# Mutating a nanobody against an archaeal ParE toxin

The target is the ParE toxin of an archaeal parDE type II toxin-antitoxin system: MPDERIRKVVFLDKKVEAAYLKLADATSEEQRLHSQLEEAFKELKKSNERGIKIPSKLWPKEYARLGIDNLWKYDMDNGWRLIYTLSGDKIEVMVIILEWFGHKEYAKRFGYKVG

The starting nanobody, numbered sequentially rather than by an antibody scheme: QVQLQESGGGLVQAGGSLRLSCAASGNSISGMPMGWYRQAPGKERELVASITVFRITNYADSVKGRFTISRDNAKNTVYLQMNSLKPEDTAVYYCAAAEGLNLGSILTRPEEYDYWGQGTQVTVSS

A model of the two together, with the target as the first chain:
């Protein structure tokens, strides 16, 4: 049966929202990241599966303090990853934007060893 | 635009238990931090318990270990289980919901909440 739930994209808090908005008025590279995030938000708002669930053994400890029980990544250009969690009920699903990382920072945060 | 309706209050003897329910209508509470407040005659409304969107809980010191807040987003309802009730717990209990960008934050001040129920009386006799 099709998923009829309404999908909403929201930021975890005002700090995450401010970080996103600042990108729009920064360097050309940061403005490109803002556009990639904007596109990611549009894709995640659709009912289609667009991200990859992160196994709980890979989670940074900071997320446990928030009480999050699922964590997802959405791959973007130049090795950037958007990190989000899903919260929902029978009527709607919230896509809660947590943070984003470039490739090197993502590897450090999610337990990948470089050497 | 959510409407909150508390139920489950009443008269109970000291040492007893009550379970309060807060049924929400008009919108889903799944994205809303929720709280229970109480107000005794002649006193200011005080926080009893709060719960984040991710179910992290916070309790007033006076009720910690005796009261439990929980949420059932599928039923659009928040609960307050009150055990080992004392006469000092006598008050009108209010359910509250917040709408905004502080989804993971514990909210403790009444002005942080946007929607309030009408309240349900809890009376604990000695």
């Amino acid at each position: 049966m099709p998923d009829e739930r309404i999908r909403k994209v929201v930021f975890l808090d005002k700090k995450v929202e401010a970080a996103y908005l600042k990108l729009a008025d920064a360097t050309s590279e940061e403005q490109r990241l803002h556009s990639q995030l904007e596109e990611a938000f549009k894709e995640l708002k659709k009912s289609n599966e667009r991200g990859i669930k992160i196994p709980s053994k890979l989670w940074p400890k900071e997320y446990a303090r928030l009480g999050i029980d699922n964590l997802w990544k959405y791959d973007m250009d130049n090795g950037w990853r958007l990190i989000y969690t899903l919260s929902g009920d029978k009527i709607e699903v919230m896509v809660i934007i947590l943070e984003w990382f470039g490739h090197k920072e993502y590897a450090k945060r999610f337990g990948y060893k470089v050497g | 635009q959510v409407q909150l309706q508390e139920s489950g209050g009443g008269l109970v003897q000291a040492g007893g238990s009550l379970r309060l329910s807060c049924a929400a209508s008009g919108n889903s509470i799944s994205g809303m931090p929720m709280g229970w407040y109480r107000q005794a005659p002649g006193k200011e409304r005080e926080l009893v318990a709060s719960i984040t969107v991710f179910r992290i809980t916070n309790y007033a010191d006076s009720v910690k270990g005796r009261f439990t807040i929980s949420r059932d987003n599928a039923k659009n309802t928040v609960y307050l289980q009150m055990n080992s009730l004392k006469p000092e717990d006598t008050a009108v209990y209010y359910c509250a919901a917040a709408e905004g960008l502080n989804l993971g934050s514990i909210l403790t001040r009444p002005e942080e909440y946007d929607y309030w129920g009408q309240g349900t009386q809890v009376t604990v006799s000695s």

Every structure and outcome here comes from computational prediction, and none has been measured in an experiment.

## Val53 to Gln and Phe54 to Leu

The first mutant changes two CDR2 residues of the nanobody, whose starting contacts cannot be reliably modelled. Predicted affinity falls relative to the parent, meaning the best design so far. The mutant has no dependable placement either, so contacts cannot explain the loss.

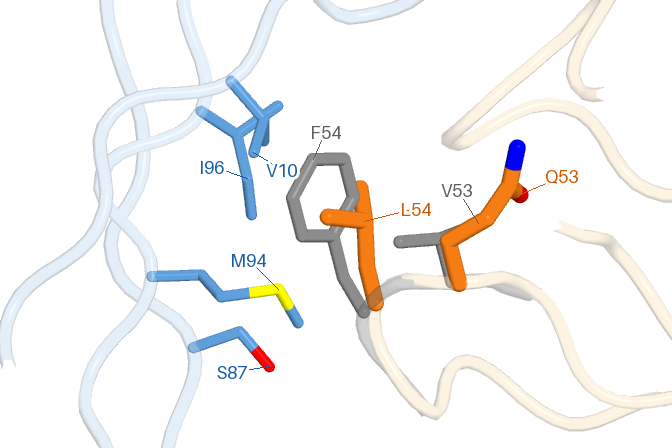
Val53 to Gln and Phe54 to Leu, with the parent overlaid on the mutant's pose, old side chains gray, new ones orange, and target Val10, Ser87, Met94 and Ile96 blue. Dashes in these pictures mark polar contacts in a single prediction; some don't hold up in repeat predictions, and the text doesn't count them.

## Phe54 to Ile, Ile56 to Thr and Leu101 to Tyr

Two CDR2 side chains shrink, while CDR3 gains an aromatic ring. The modelled interface deteriorates. With the binding mode still uncertain, no single mutation can be blamed.

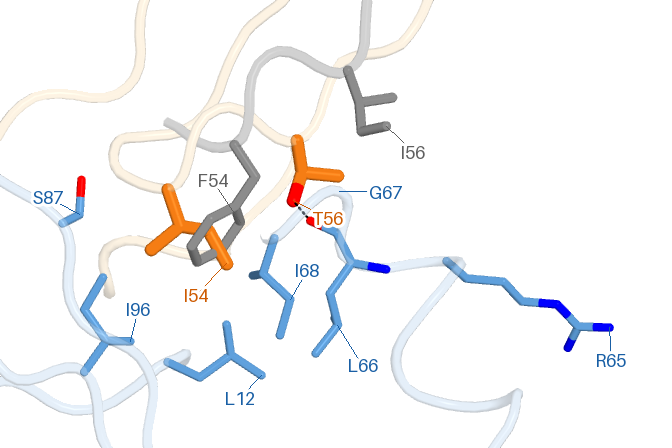
Phe54 to Ile and Ile56 to Thr, with target Leu12, Leu66, Gly67, Ile68 and Ile96.

## Val53 to Gln and Leu101 to Trp

This pair puts a polar amide in CDR2 and a bulky indole in CDR3. It is predicted to weaken binding, and there is no trustworthy complex to show why.

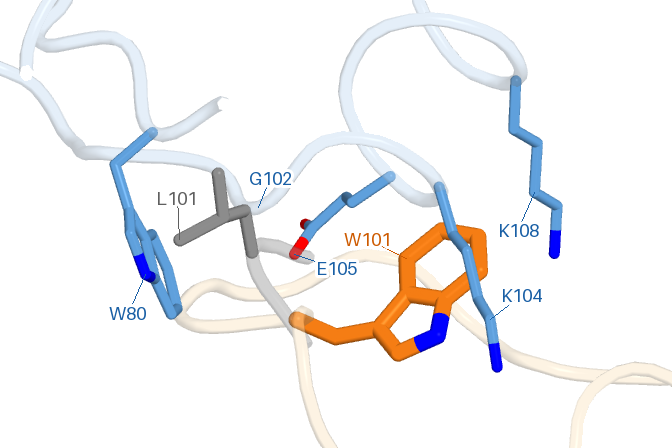
Leu101 to Trp, with the parent overlaid on the mutant's pose beside target Trp80, Lys104, Glu105 and Lys108.

## Ile56 to Gly and Asn102 to Pro

Glycine removes a CDR2 side chain, and proline restricts the CDR3 backbone. Predicted affinity decreases. The placement remains unresolved, and the starting nanobody stays the parent.

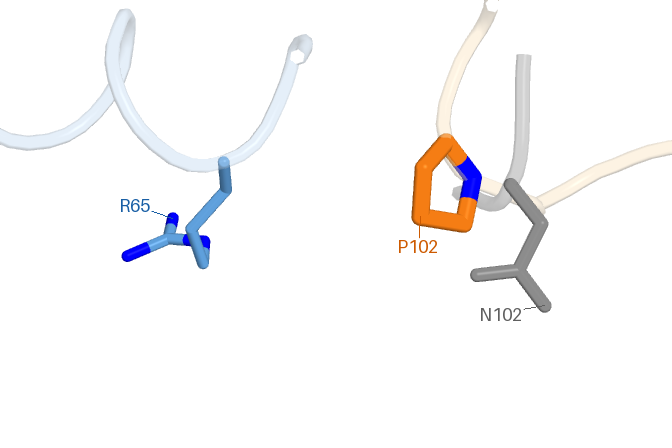
Asn102 to Pro, with the parent overlaid on the mutant's pose beside target Arg65.

## Ser28 to His and Gly104 to Val

Two small residues, in CDR1 and CDR3 respectively, become larger. The modelled interface improves, and both mutations carry forward.

The nanobody now adopts a well-defined pose. Its His28 hydrogen-bonds to target Asp89 and rests against Ile91 and Glu92, while its Val104 meets target Leu12 and Leu66. Histidine plausibly suits the acidic patch and valine the hydrophobic one, but this mutant cannot separate their contributions.

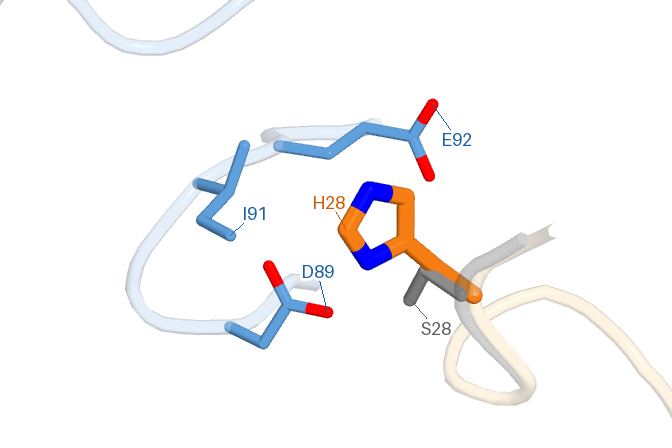
Ser28 to His, with target Asp89, Ile91 and Glu92.

## His28 to Trp and Leu103 to Phe

The parent's His28 bonds to target Asp89. Its Leu103, in CDR3, forms a backbone hydrogen bond with target Leu12 and lies against Ile96. With both enlarged, predicted affinity falls. The pose becomes uncertain, perhaps because one or both rings fit poorly.

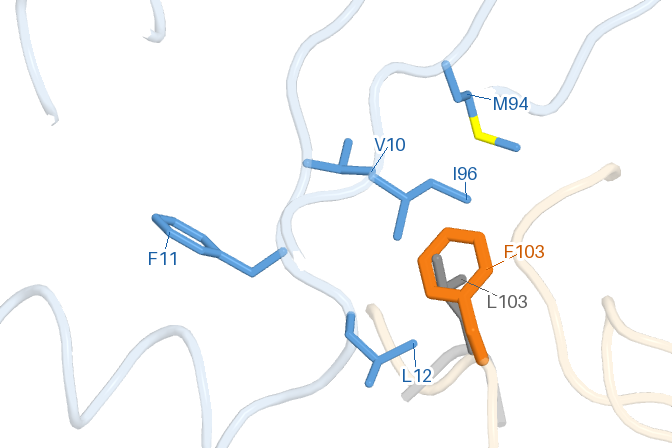
Leu103 to Phe, with target Val10, Phe11, Leu12, Met94 and Ile96.

## His28 to Asn

Only His28 changes, at its site beside target Asp89, Ile91 and Glu92. The mutation is predicted to weaken binding, and the nanobody can no longer be placed reliably. Asparagine can also donate hydrogen bonds, so polarity alone seems insufficient. The shape and reach of the histidine ring probably matter.

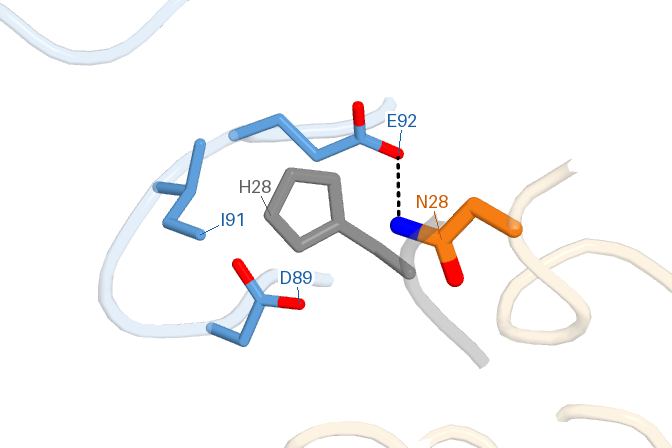
His28 to Asn, with target Asp89, Ile91 and Glu92.

## Phe54 to Leu and Leu101 to Phe

The parent's Phe54 sits among target Leu12, Gly67, Ile68, Thr85 and Ile96, whereas its Leu101 only grazes target Phe11 through Lys14 and Glu17. Predicted affinity decreases sharply, and the defined pose disappears. Leucine may underfill the largely hydrophobic site that held the ring, although added bulk at 101 could also hurt.

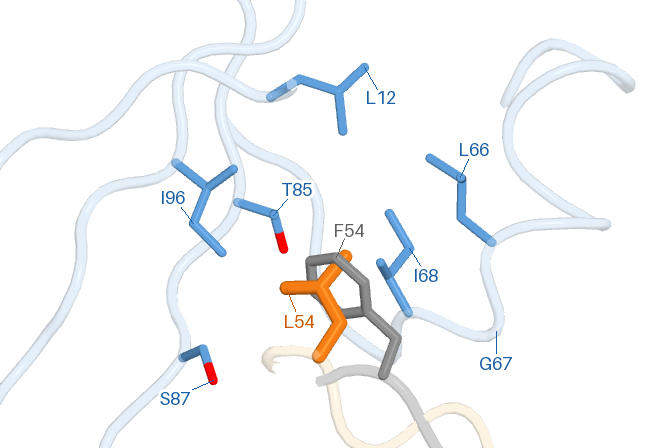
Phe54 to Leu, with target Leu12, Gly67, Ile68, Thr85 and Ile96.

## Ser30 to His and Leu101 to Gly

Ser30 in CDR1 contacts target Gly88, and Leu101 skims the target's surface around Asp13. Predicted affinity rises, making this mutant the parent.

His30 keeps the Gly88 contact, reaches target Glu92 and Met94, and hydrogen-bonds to Glu92. Gly101 stays loosely beside target Leu12 through Lys14. A second histidine likely complements the acidic patch, while the leucine may have offered little. Either mutation could account for the gain.

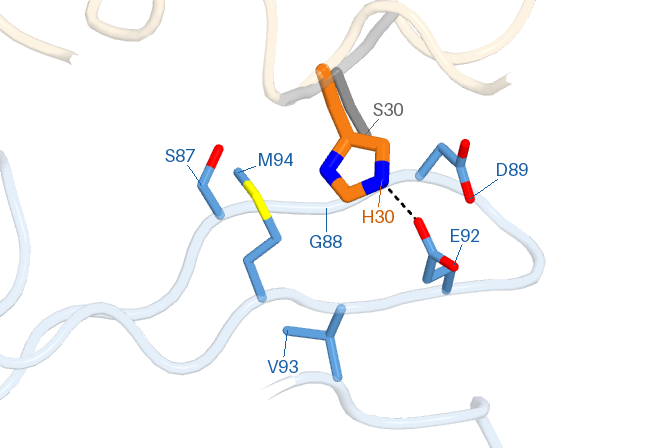
Ser30 to His, with target Gly88, Asp89, Glu92 and Met94.

## Gly31 to Gln and Ile56 to Arg

Gly31 in CDR1 hardly reaches target Met94, while Ile56 lies against target Leu66 and Gly67. The modelled interface deteriorates.

Gln31 now leans on Met94, and Arg56 hydrogen-bonds to the backbone of target Arg65, keeping the Leu66 contact but losing Gly67. The new bond may not repay the cost of replacing a compact hydrophobic side chain with a flexible, charged one.

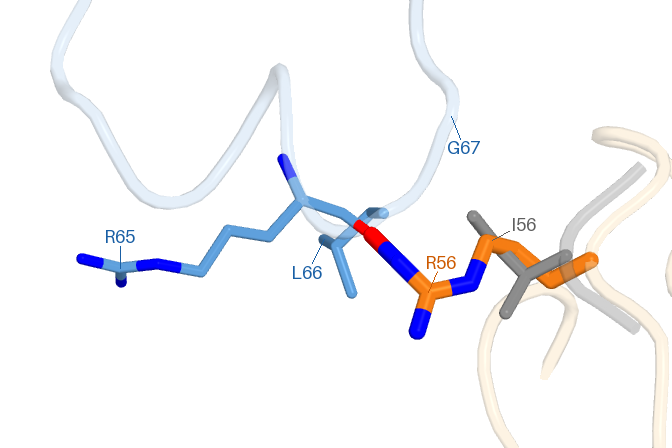
Ile56 to Arg, with target Arg65, Leu66 and Gly67.

## Gly31 to Gln, Met32 to Tyr and Arg55 to Gly

Gly31, at the edge of target Met94, changes alongside two nanobody residues that make no consistent target contact. Predicted affinity increases, and all three mutations are kept.

Gln31 hydrogen-bonds to target Lys8 and contacts Met94, while Tyr32 and Gly55 remain unengaged. Elsewhere, His30 gains contact with target Asp89, Gly101 forms a backbone hydrogen bond with target Lys14, and Asn102 eases away from target Asp13. These shifts suggest that the loops settle differently. Gln31 also appears in the previous mutant, so the accompanying mutations evidently matter.

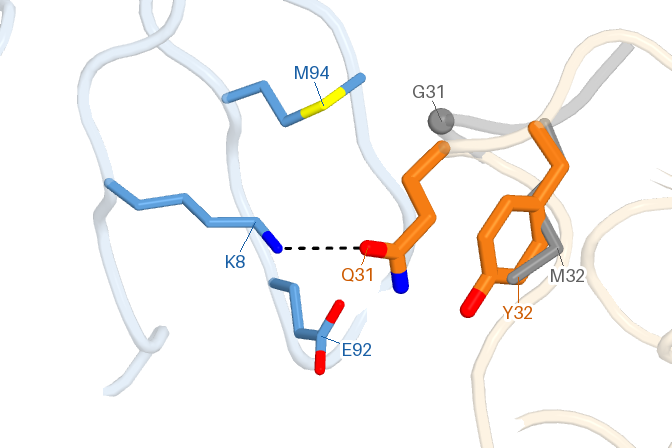
Gly31 to Gln and Met32 to Tyr, with target Lys8, Glu92 and Met94.

## Phe54 to Pro and Gly101 to His

Phe54 occupies the site around target Ile68 and Ile96, and Gly101 bonds to the backbone of target Lys14. Replacing them is predicted to weaken binding greatly. No reliable pose remains. Proline probably cannot supply the aromatic packing, and histidine may crowd the backbone pairing.

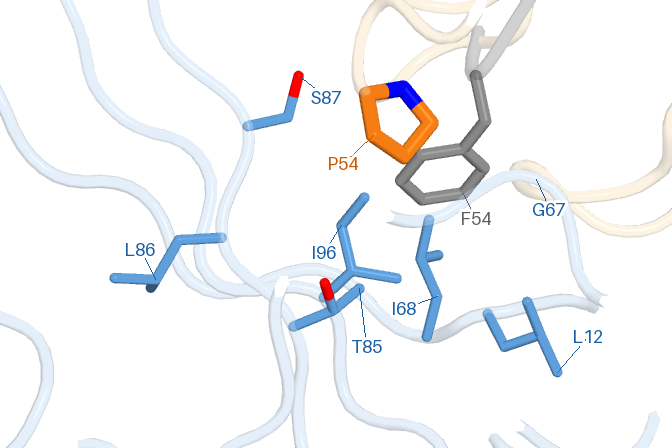
Phe54 to Pro, with target Leu12, Gly67, Ile68, Thr85 and Ile96.

## Phe54 to Lys and Asn102 to His

Phe54 changes again in its hydrophobic site, now with Asn102, which brushes target Leu12 through Lys14. Predicted affinity falls steeply, and the binding mode is unclear. Placing a charge among nonpolar target side chains is a likely cost, though the effect of His102 is not isolated.

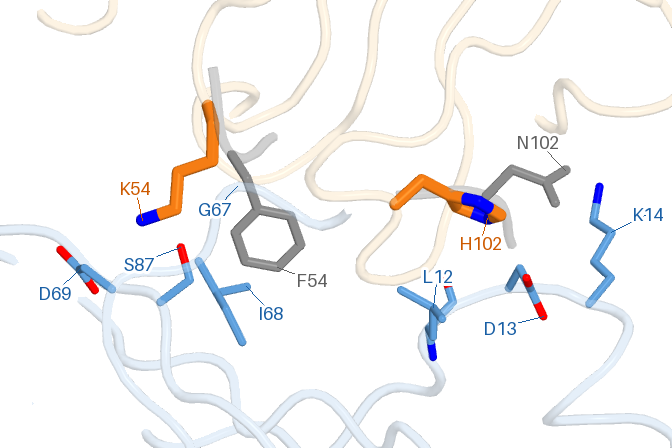
Phe54 to Lys and Asn102 to His, with target Leu12, Asp13, Lys14, Ile68 and Asp69.

## Gln31 to Asp, Phe54 to Tyr and Asn102 to Met

In the parent, Gln31 engages target Lys8 and Met94, Phe54 lies by target Ile68, and Asn102 makes only light contact. The modelled interface deteriorates severely, leaving no credible placement. Aspartate could in principle pair with Lys8 but may be too short, and tyrosine's hydroxyl may be hard to accommodate.

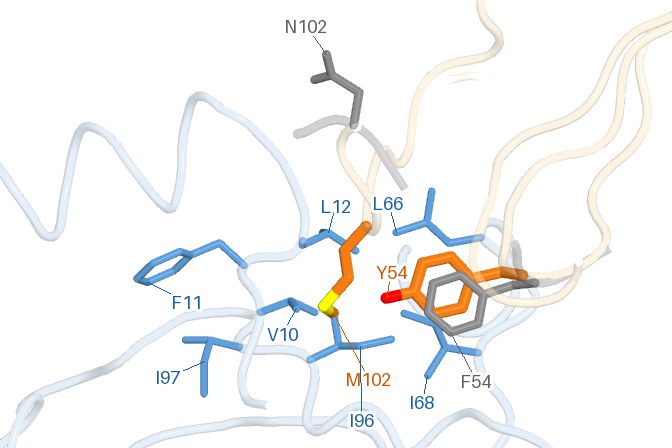
Phe54 to Tyr and Asn102 to Met, overlaid on the parent's pose with target Phe11, Leu12, Leu66, Ile68 and Ile96.

## His28 to Leu and Phe54 to Tyr

These mutations alter the hydrogen-bond partner of target Asp89 and the ring beside target Ile96. Predicted affinity decreases by a wide margin, and the pose is uncertain. Leucine's side chain cannot hydrogen-bond and tyrosine adds polarity, so two anchoring points may be disturbed together.

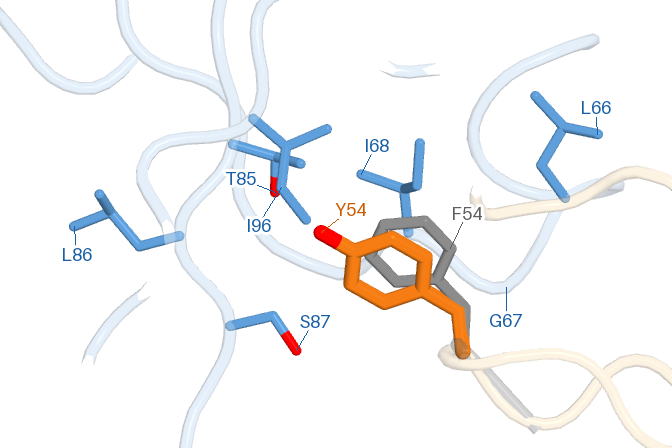
Phe54 to Tyr, overlaid on the parent's pose with target Gly67, Ile68, Thr85 and Ile96.

## Val53 to Ile, Phe54 to Leu and Asn102 to Ile

Val53 lightly contacts target Ser87 and Met94, Phe54 is well packed, and Asn102 skirts target Asp13. The combination is predicted to weaken binding markedly, with no dependable pose. All three replacements are hydrophobic, which suggests that shape matters here as well as hydrophobicity.

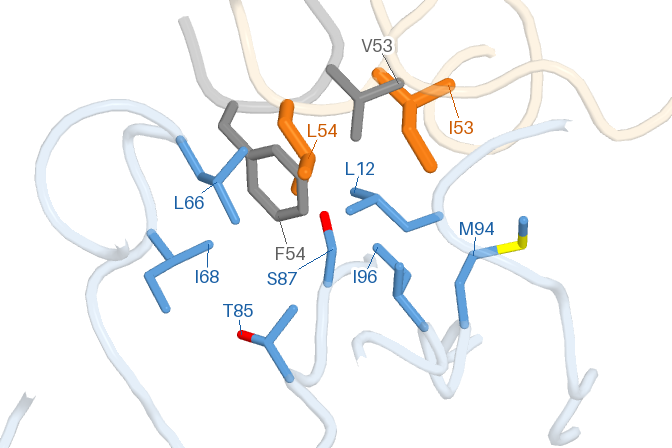
Val53 to Ile and Phe54 to Leu, with target Leu12, Ile68, Ser87, Met94 and Ile96.

## Val104 to Gly

Val104, which rests on target Leu12 and Leu66, reverts to the starting glycine. Predicted affinity rises, and the reversion is kept.

Gly104 only grazes those leucines, but Gly101 now makes backbone hydrogen bonds with both Asp13 and Lys14 of the target. Added flexibility may let CDR3 align better. Valine is thus unnecessary in this background, even though it arrived in an improved mutant.

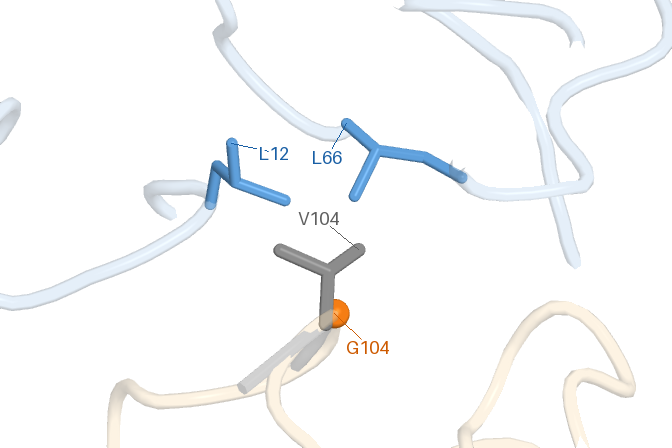
Val104 to Gly, with target Leu12 and Leu66.

## The resulting design and what ParE favors

The best design overall is: QVQLQESGGGLVQAGGSLRLSCAASGNHIHQYPMGWYRQAPGKERELVASITVFGITNYADSVKGRFTISRDNAKNTVYLQMNSLKPEDTAVYYCAAAEGGNLGSILTRPEEYDYWGQGTQVTVSS

It carries Ser28 to His, Ser30 to His, Gly31 to Gln, Met32 to Tyr, Arg55 to Gly and Leu101 to Gly. Its predicted affinity is far above that of the starting nanobody, and its interface is confidently modelled.

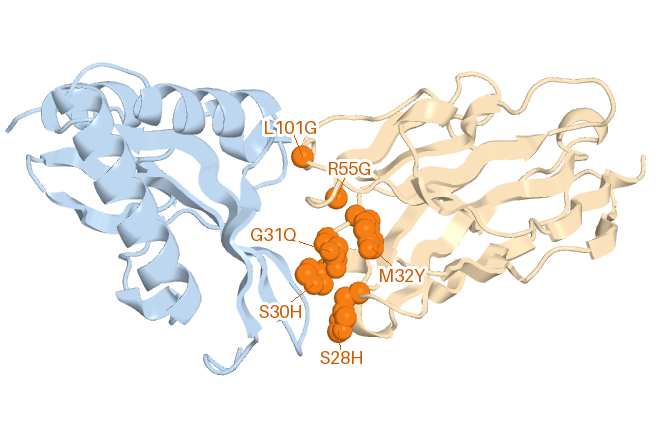
The final complex, with the target pale blue, the nanobody pale orange and side chains that differ from the start as orange spheres.

In CDR1, the predictions favor side chains that both pack and hydrogen-bond: His28 with target Asp89, His30 with target Glu92, and Gln31 with target Lys8. Even asparagine fails to stand in for His28.

In CDR2, they favor Phe54 among target Leu12, Ile68 and Ile96, with hydrophobic Ile56 against target Leu66. Every mutant replacing Phe54 fares worse, although each carries other mutations too.

In CDR3, they favor backbone pairing with target Leu12 through Lys14, with glycines at nanobody positions 101 and 104 and Leu103 against target Leu12, Met94 and Ile96. On this evidence, avoid replacing His28 or Phe54, putting a positive charge at 54 or 56, or adding bulk at 101 or 104 merely to gain contact.